The target is a PadR family transcriptional regulator from an unclassified Streptomyces.

Target sequence: MPGFQRGAVRLHILRHAAEKEIHGAWMTEELARHGYQISPGTLYPTLHRLETDGLLVSEQRVVDGRTRRVCKVTKARKQALTEDRRALKELAREVLGDDAP

Starting antibody Fv, numbered sequentially along each chain: VH: QVQLQQSDAELVKPGASVKISCKASGYDFDEFEIHWAKQKPEQGLEWIGYIRPDNGKTKYNEKFKGKATLTADKSSSTAYMQLNSLTSEDSAVYFCKRKGYYHWGQGTTLTVSS VL: DIQMTQSPASLSVSVGETVTITCRASENVDYELAWYQQKQGKSPQLLVYAVSALADGVPSRFSGSGSGTQYSLKINSLQSEDFGSYYCQHSLNSPLTFGGGTRLEIK

Here is the predicted structure of the unmutated complex.
Amino acid sequence: MPGFQRGAVRLHILRHAAEKEIHGAWMTEELARHGYQISPGTLYPTLHRLETDGLLVSEQRVVDGRTRRVCKVTKARKQALTEDRRALKELAREVLGDDAP
Amino acid sequence: QVQLQQSDAELVKPGASVKISCKASGYDFDEFEIHWAKQKPEQGLEWIGYIRPDNGKTKYNEKFKGKATLTADKSSSTAYMQLNSLTSEDSAVYFCKRKGYYHWGQGTTLTVSS
Amino acid sequence: DIQMTQSPASLSVSVGETVTITCRASENVDYELAWYQQKQGKSPQLLVYAVSALADGVPSRFSGSGSGTQYSLKINSLQSEDFGSYYCQHSLNSPLTFGGGTRLEIK
């Protein structure tokens, strides 16, 4: 997967995990809505790498009679994501001016 | 850098108890489970269980219920495993690790003398 | 509980050979499968996680593959530093069972 697309996928994962607990099947469908066709062989390594880096934490939970690994962003990363979003919006206004979304 | 530093090797008598420590640094201790594993000499690894430091909840391999008790002290960022009613079958190296795959303690050798 | 059957239990091979170690899970582990290398007297060291992802610093001669209940670790062009013990582990649910291990010895 190209480096730019890998970064975008990681950002999408972190953004959603900051708002709610997520699991692989759900994340696969959500990424597809944004045009990212991600195989399980790519998605699960990405989730585990994010946890190793201290950006996500996961736990086992029984959902509908099946054990699933659910993920959420760490508290420290959640704060950093909020600050990053605000900074990105400010940059967009500076670069795009009145045309910023 | 994530580090897990375990307590020194222990030599104990049968019937005694021992408490092995695992001091964590380099990350937010509260946010990650601490897992424990046992390895007898020249044998495989066995998963013992984990503790969630944020709330103290534990999960045990049924084989180790009653044998192992897992606790955590958030103020010192240290997890503990107590092993009770020791026998020679408890002689092993015990590892802690942080949730995930990468971060293991160095191991603590327990020898139960007969 | 999910059982992990690892084979072979031991191998004696020469430097330069290609080695394949297999691990069979008693049920699907949904990409929650890792491989570790362990040197005598040391902690396990991660080689592969999520079936096929190489851990940081692991040489490309190592590769993991598999799906469902069948998984493999392959070592191409074996080096002298590769001898030791190898373990698979699943992390789908508790208990997080290890395979029985493979001792890799230099012939």

All structures and binding effects here, however plausible, are computed rather than measured.

## Light 53

Light A53 rests against target P45. What does A53Y do there? It is predicted to impair binding, so the starting design remains the parent. No reliable pose emerges, but a tyrosine may be too bulky for this spot on the helix.

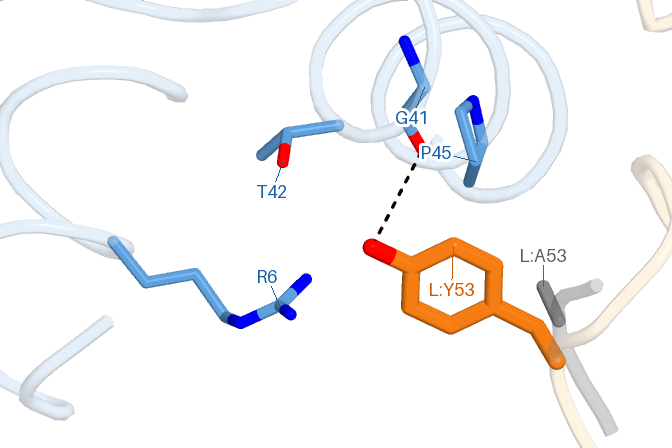
Light A53Y near target G41, T42 and P45, with the old side chain gray, the new one orange and the target blue. Each close-up shows one of several predicted models, with close polar atoms joined by dashes; a bond that most other predictions lack is treated as absent in the text.

## Heavy 31, 32 and 99, light 51

Heavy E31 touches target T74 and K75, heavy F32 lies on G54, V57 and T74, and heavy K99 hydrogen-bonds to S58 near the like-charged R69. Light V51 has no steady partner. How do heavy E31D, F32Y and K99E fare with light V51A?

They are predicted to impair binding and are dropped. An acid near target R69 looks attractive, but without a trustworthy pose we cannot tell which change is responsible.

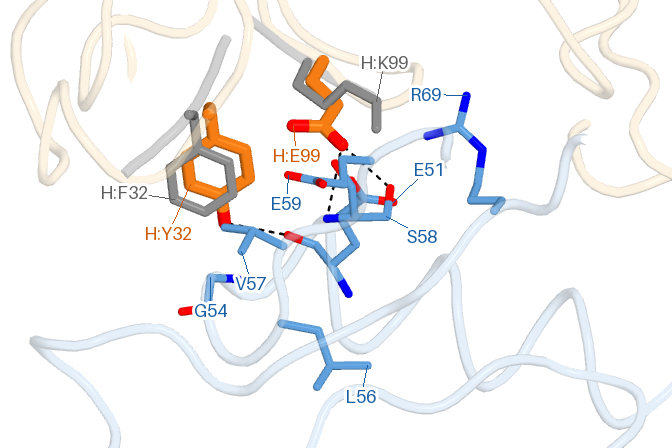
Heavy K99E and F32Y near target V57, S58 and R69.

## Light 93

Light N93 leans on target T67. Does N93A make a difference? Predicted binding stays about level, and the parent stands. Alanine still reaches T67, suggesting that the amide adds little.

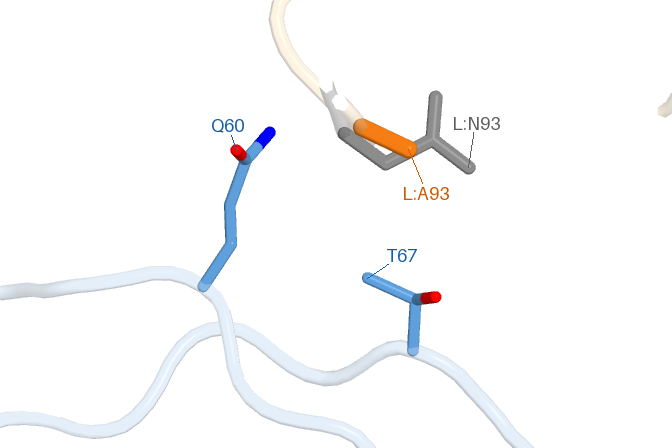
Light N93A beside target Q60 and T67.

## Heavy 101

Heavy Y101 sits against target H48. What happens when Y101F removes its hydroxyl? The change is predicted to improve binding, and this design becomes the parent. Phenylalanine keeps the H48 contact, so the ring seems sufficient, though the contacts do not explain the gain.

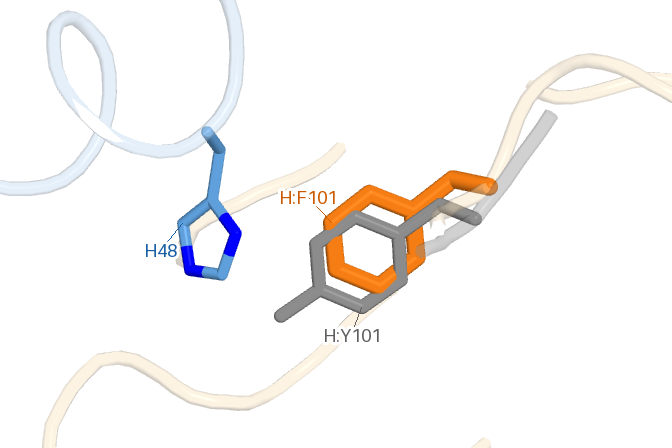
Heavy Y101F beside target H48.

## Heavy 28, 30 and 99, light 56

In this parent, heavy K99 bonds to target S58 and forms a salt bridge with E51, while light D56 pairs with target R49. Heavy D28 and D30 make no lasting contact. What follows from heavy D28T, D30E and K99L with light D56E?

The set is predicted to impair binding severely and is discarded. No dependable pose is found. Leucine cannot make the lysine's polar bonds, which is a possible cause, but the other changes may contribute.

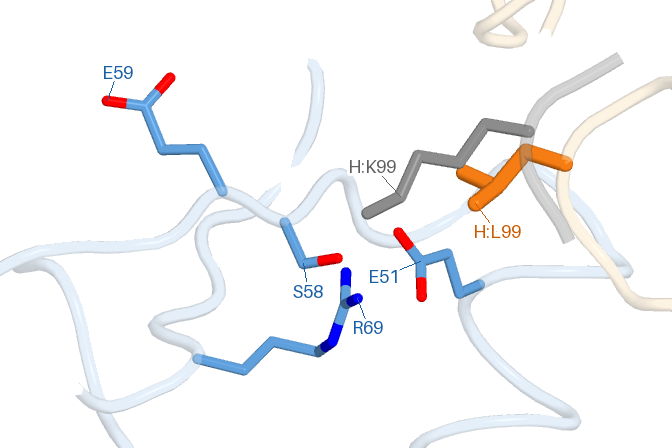
Heavy K99L near target E51, S58 and R69.

## Heavy 98, light 32 and 49

Heavy R98 hydrogen-bonds to the backbone of target E51 and T52. Light E32 bonds to target H48 and pairs with R69, and light Y49 covers P45 and H48. What comes of heavy R98H with light E32W and Y49M?

Binding is predicted to be roughly unchanged, so the parent stays. Heavy H98 loses steady contact, and heavy K99 loses its bonds to S58. Light W32, however, spreads over target Y44, H48, S58, R69 and C71, while light M49 meets H48 and R49. The wider packing may offset the lost polar bonds.

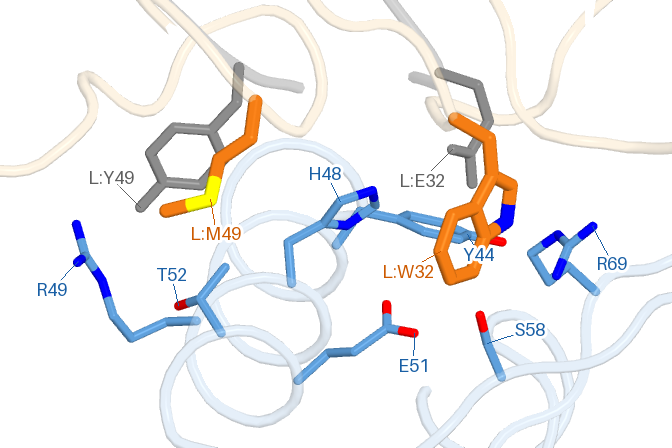
Light E32W and Y49M among target Y44, H48, R49 and R69.

## Heavy 102

Heavy Y102 lies against target T52. How does Y102V compare? The prediction hardly moves, and the change is not kept. Valine also touches T52, so this contact apparently needs no ring.

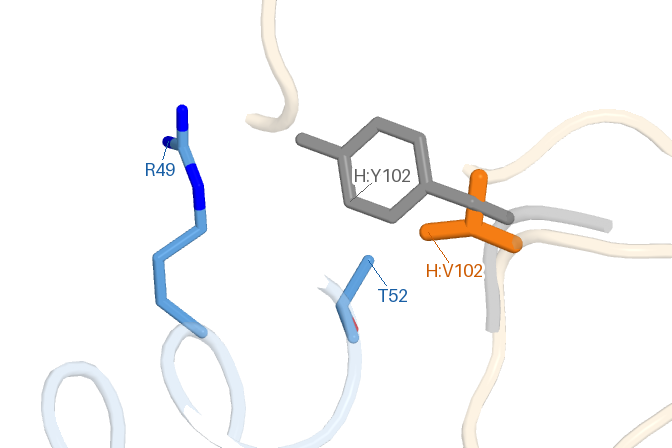
Heavy Y102V near target R49 and T52.

## Heavy 57, 101 and 102, light 51

Heavy F101 and Y102 touch target H48 and T52 respectively, while heavy K57 and light V51 have no regular partners. Where do heavy K57N, F101Y and Y102E with light V51I lead?

Together they are predicted to impair binding, leaving the parent in place. Heavy Y101 adds a hydrogen bond to H48 and heavy E102 still meets T52, but heavy K99 loses its links to target E51 and the S58 backbone. Restoring the hydroxyl may cost something, as may placing an acid against T52; neither is isolated here.

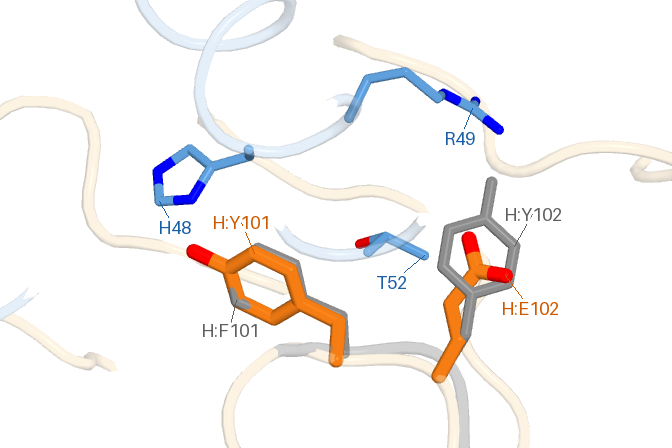
Heavy F101Y and Y102E near target H48, R49 and T52.

## Heavy 31 and 102, light 91 and 92

Heavy E31 touches target T74 and K75, and heavy Y102 touches T52. Light S91 and L92 bond through their backbones to target R69 and Q60 respectively. What should we expect from heavy E31D and Y102A with light S91D and L92F?

This combination is predicted to improve binding and becomes the parent. Light D91 forms a salt bridge with R69 and a backbone bond to Q60, and light F92 settles on target T67. Heavy D31 bonds to the backbone of target K75 and A76, heavy A102 retains T52, and heavy H103 gains a bond to the T52 backbone. Another acid beside R69 makes chemical sense, though the credit belongs to the set. Heavy K99 again loses E51 and the S58 backbone, so those links seem dispensable.

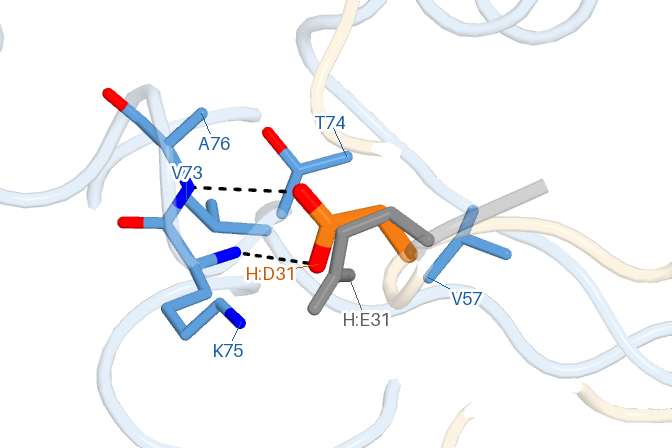
Heavy E31D beside target T74, K75 and A76.

## Heavy 33 and 101, light 49

Heavy E33 has no steady contact, heavy F101 touches target H48, and light Y49 covers P45 and H48 while bonding to R49. How does the design respond to heavy E33H and F101Y with light Y49H?

The three are predicted to impair binding and are set aside. Heavy H33 only grazes target S58 and E59, heavy Y101 stays on H48, and heavy A102 leaves T52. Light H49 lies against P45, H48 and R49 and bonds to H48. These mixed shifts identify no clear cause.

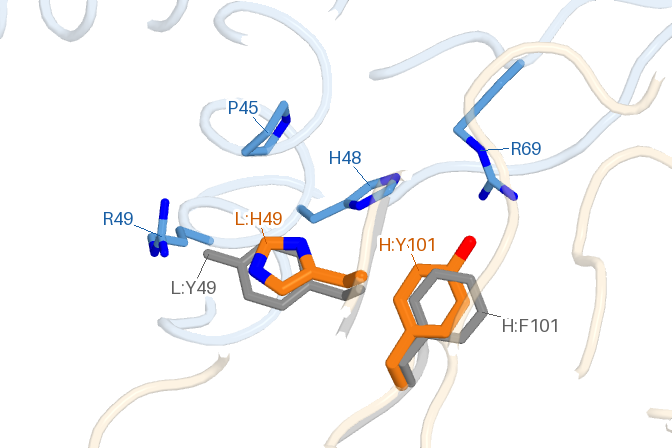
Light Y49H and heavy F101Y near target P45, H48 and R49.

## Heavy 52 and 101, light 49

Heavy R52 forms a salt bridge with target E59. What if R52K accompanies heavy F101Y and light Y49H, at those same positions around target H48?

Here the changes are predicted to improve binding, and all three pass into the new parent. Heavy K52 keeps the bridge, heavy Y101 stays on H48, and light H49 repeats its contacts from the previous design. Target R49 gains a bond to the light L54 backbone but loses its bridge to light D56. Since the two designs differ only at heavy 33 and 52, their contrast points to lysine helping, histidine hurting, or both.

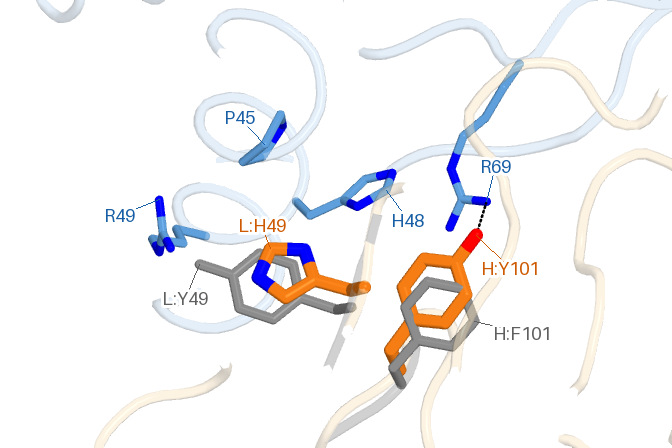
Light Y49H and heavy F101Y, in the heavy R52K design, near target P45, H48 and R49.

## Heavy 33

Heavy E33 now sits close to the like-charged target E59. What does E33H do alone? It is predicted to impair binding, so glutamate stays. Histidine merely brushes E59, and the bond from light L54 to target R49 disappears. Removing an apparent repulsion is not enough; perhaps the glutamate helps position the neighboring loops.

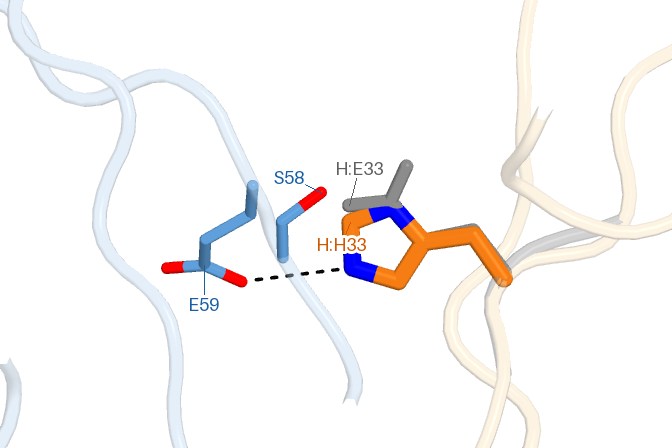
Heavy E33H near target S58 and E59.

## Heavy 101 again

With heavy Y101 back against target H48, what is the effect of Y101S? It is predicted to impair binding sharply and is rejected. Serine holds no steady contact, heavy K99 loses its bond to target Q60, and heavy A102 and H103 lose interactions with T52. A few contacts form elsewhere, but the ring probably braces this whole loop.

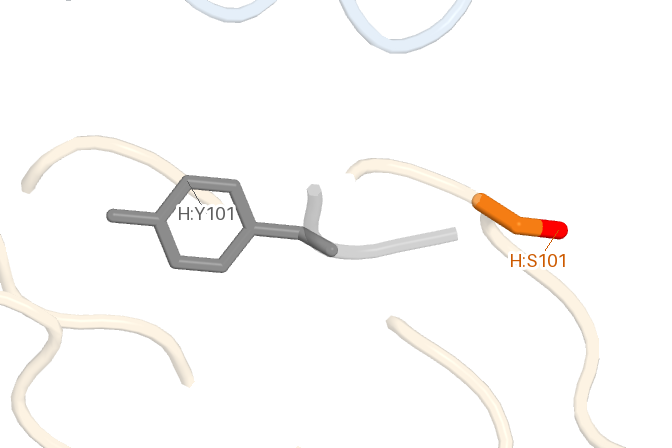
Heavy Y101S, with the old binder laid onto the new pose and no target residue near enough to draw.

## Heavy 98 and 100, light 54

Heavy R98 bonds to the backbone of target E51 and T52, heavy G100 skims E51 and R69, and the light L54 backbone bonds to R49. How do heavy R98Y and G100N with light L54Y turn out?

They are predicted to impair binding greatly, and the parent is retained. The pose is too uncertain to read. Crowding at the former glycine is plausible, while losing the arginine is an incomplete explanation, since the design with heavy R98H held level.

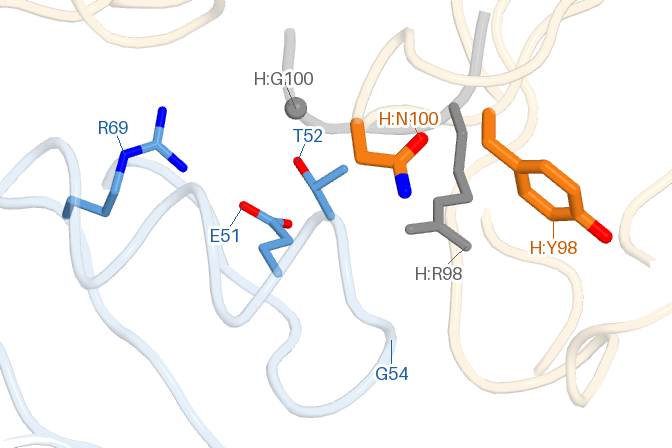
Heavy G100N and R98Y near target E51, T52 and R69.

## Heavy 33, 98 and 99, light 53

Heavy E33 neighbors target E59, heavy R98 holds the E51 and T52 backbone, heavy K99 touches S58 and bonds to Q60, and light A53 meets P45. What results from heavy E33R, R98V and K99N with light A53I?

This set is predicted to impair binding heavily and is not kept. No convincing pose remains. Lost hydrogen bonds and added bulk near P45 could both contribute.

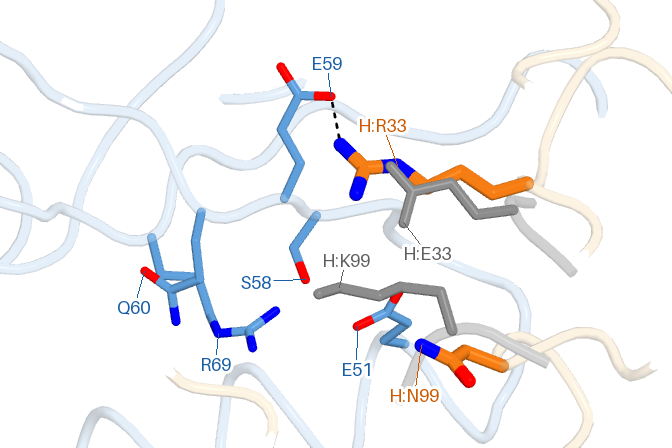
Heavy K99N and E33R near target S58, E59 and Q60.

## What the target wants

The best design is the one that introduces heavy R52K. It differs from the start by heavy E31D, R52K and Y102A and light Y49H, S91D and L92F. It is predicted to improve binding greatly over the start, with moderate confidence in the modelled interface.

Its sequence: VH: QVQLQQSDAELVKPGASVKISCKASGYDFDDFEIHWAKQKPEQGLEWIGYIKPDNGKTKYNEKFKGKATLTADKSSSTAYMQLNSLTSEDSAVYFCKRKGYAHWGQGTTLTVSS VL: DIQMTQSPASLSVSVGETVTITCRASENVDYELAWYQQKQGKSPQLLVHAVSALADGVPSRFSGSGSGTQYSLKINSLQSEDFGSYYCQHDFNSPLTFGGGTRLEIK

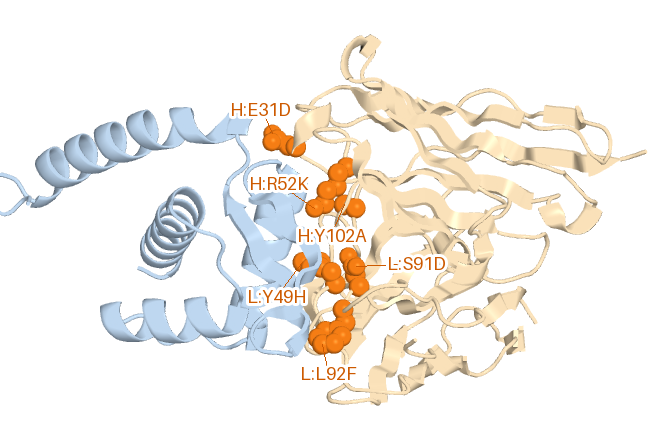
The final complex, with the target pale blue, the binder pale orange and side chains that differ from the start as orange spheres.

The predictions favor an aromatic ring at heavy 101 against target H48, with light H49 alongside and a small residue at light 53 beside P45. Heavy 102 can be small and still reach T52, and light 93 tolerates alanine.

The favored design also places acids at light 32 and 91 around target R69, and lysine at heavy 52 opposite E59. Heavy R98 and D31 bond to the target's backbone, while heavy F32 covers the patch around V57 and light F92 rests on T67. Support for these comes from contacts and combined changes, so it is less direct.

The predictions discourage serine at heavy 101, tyrosine at light 53 and histidine at heavy 33. Every design that replaces heavy K99 also fares worse, although always alongside other changes. A like charge nearby is not, by itself, a reason to replace a residue.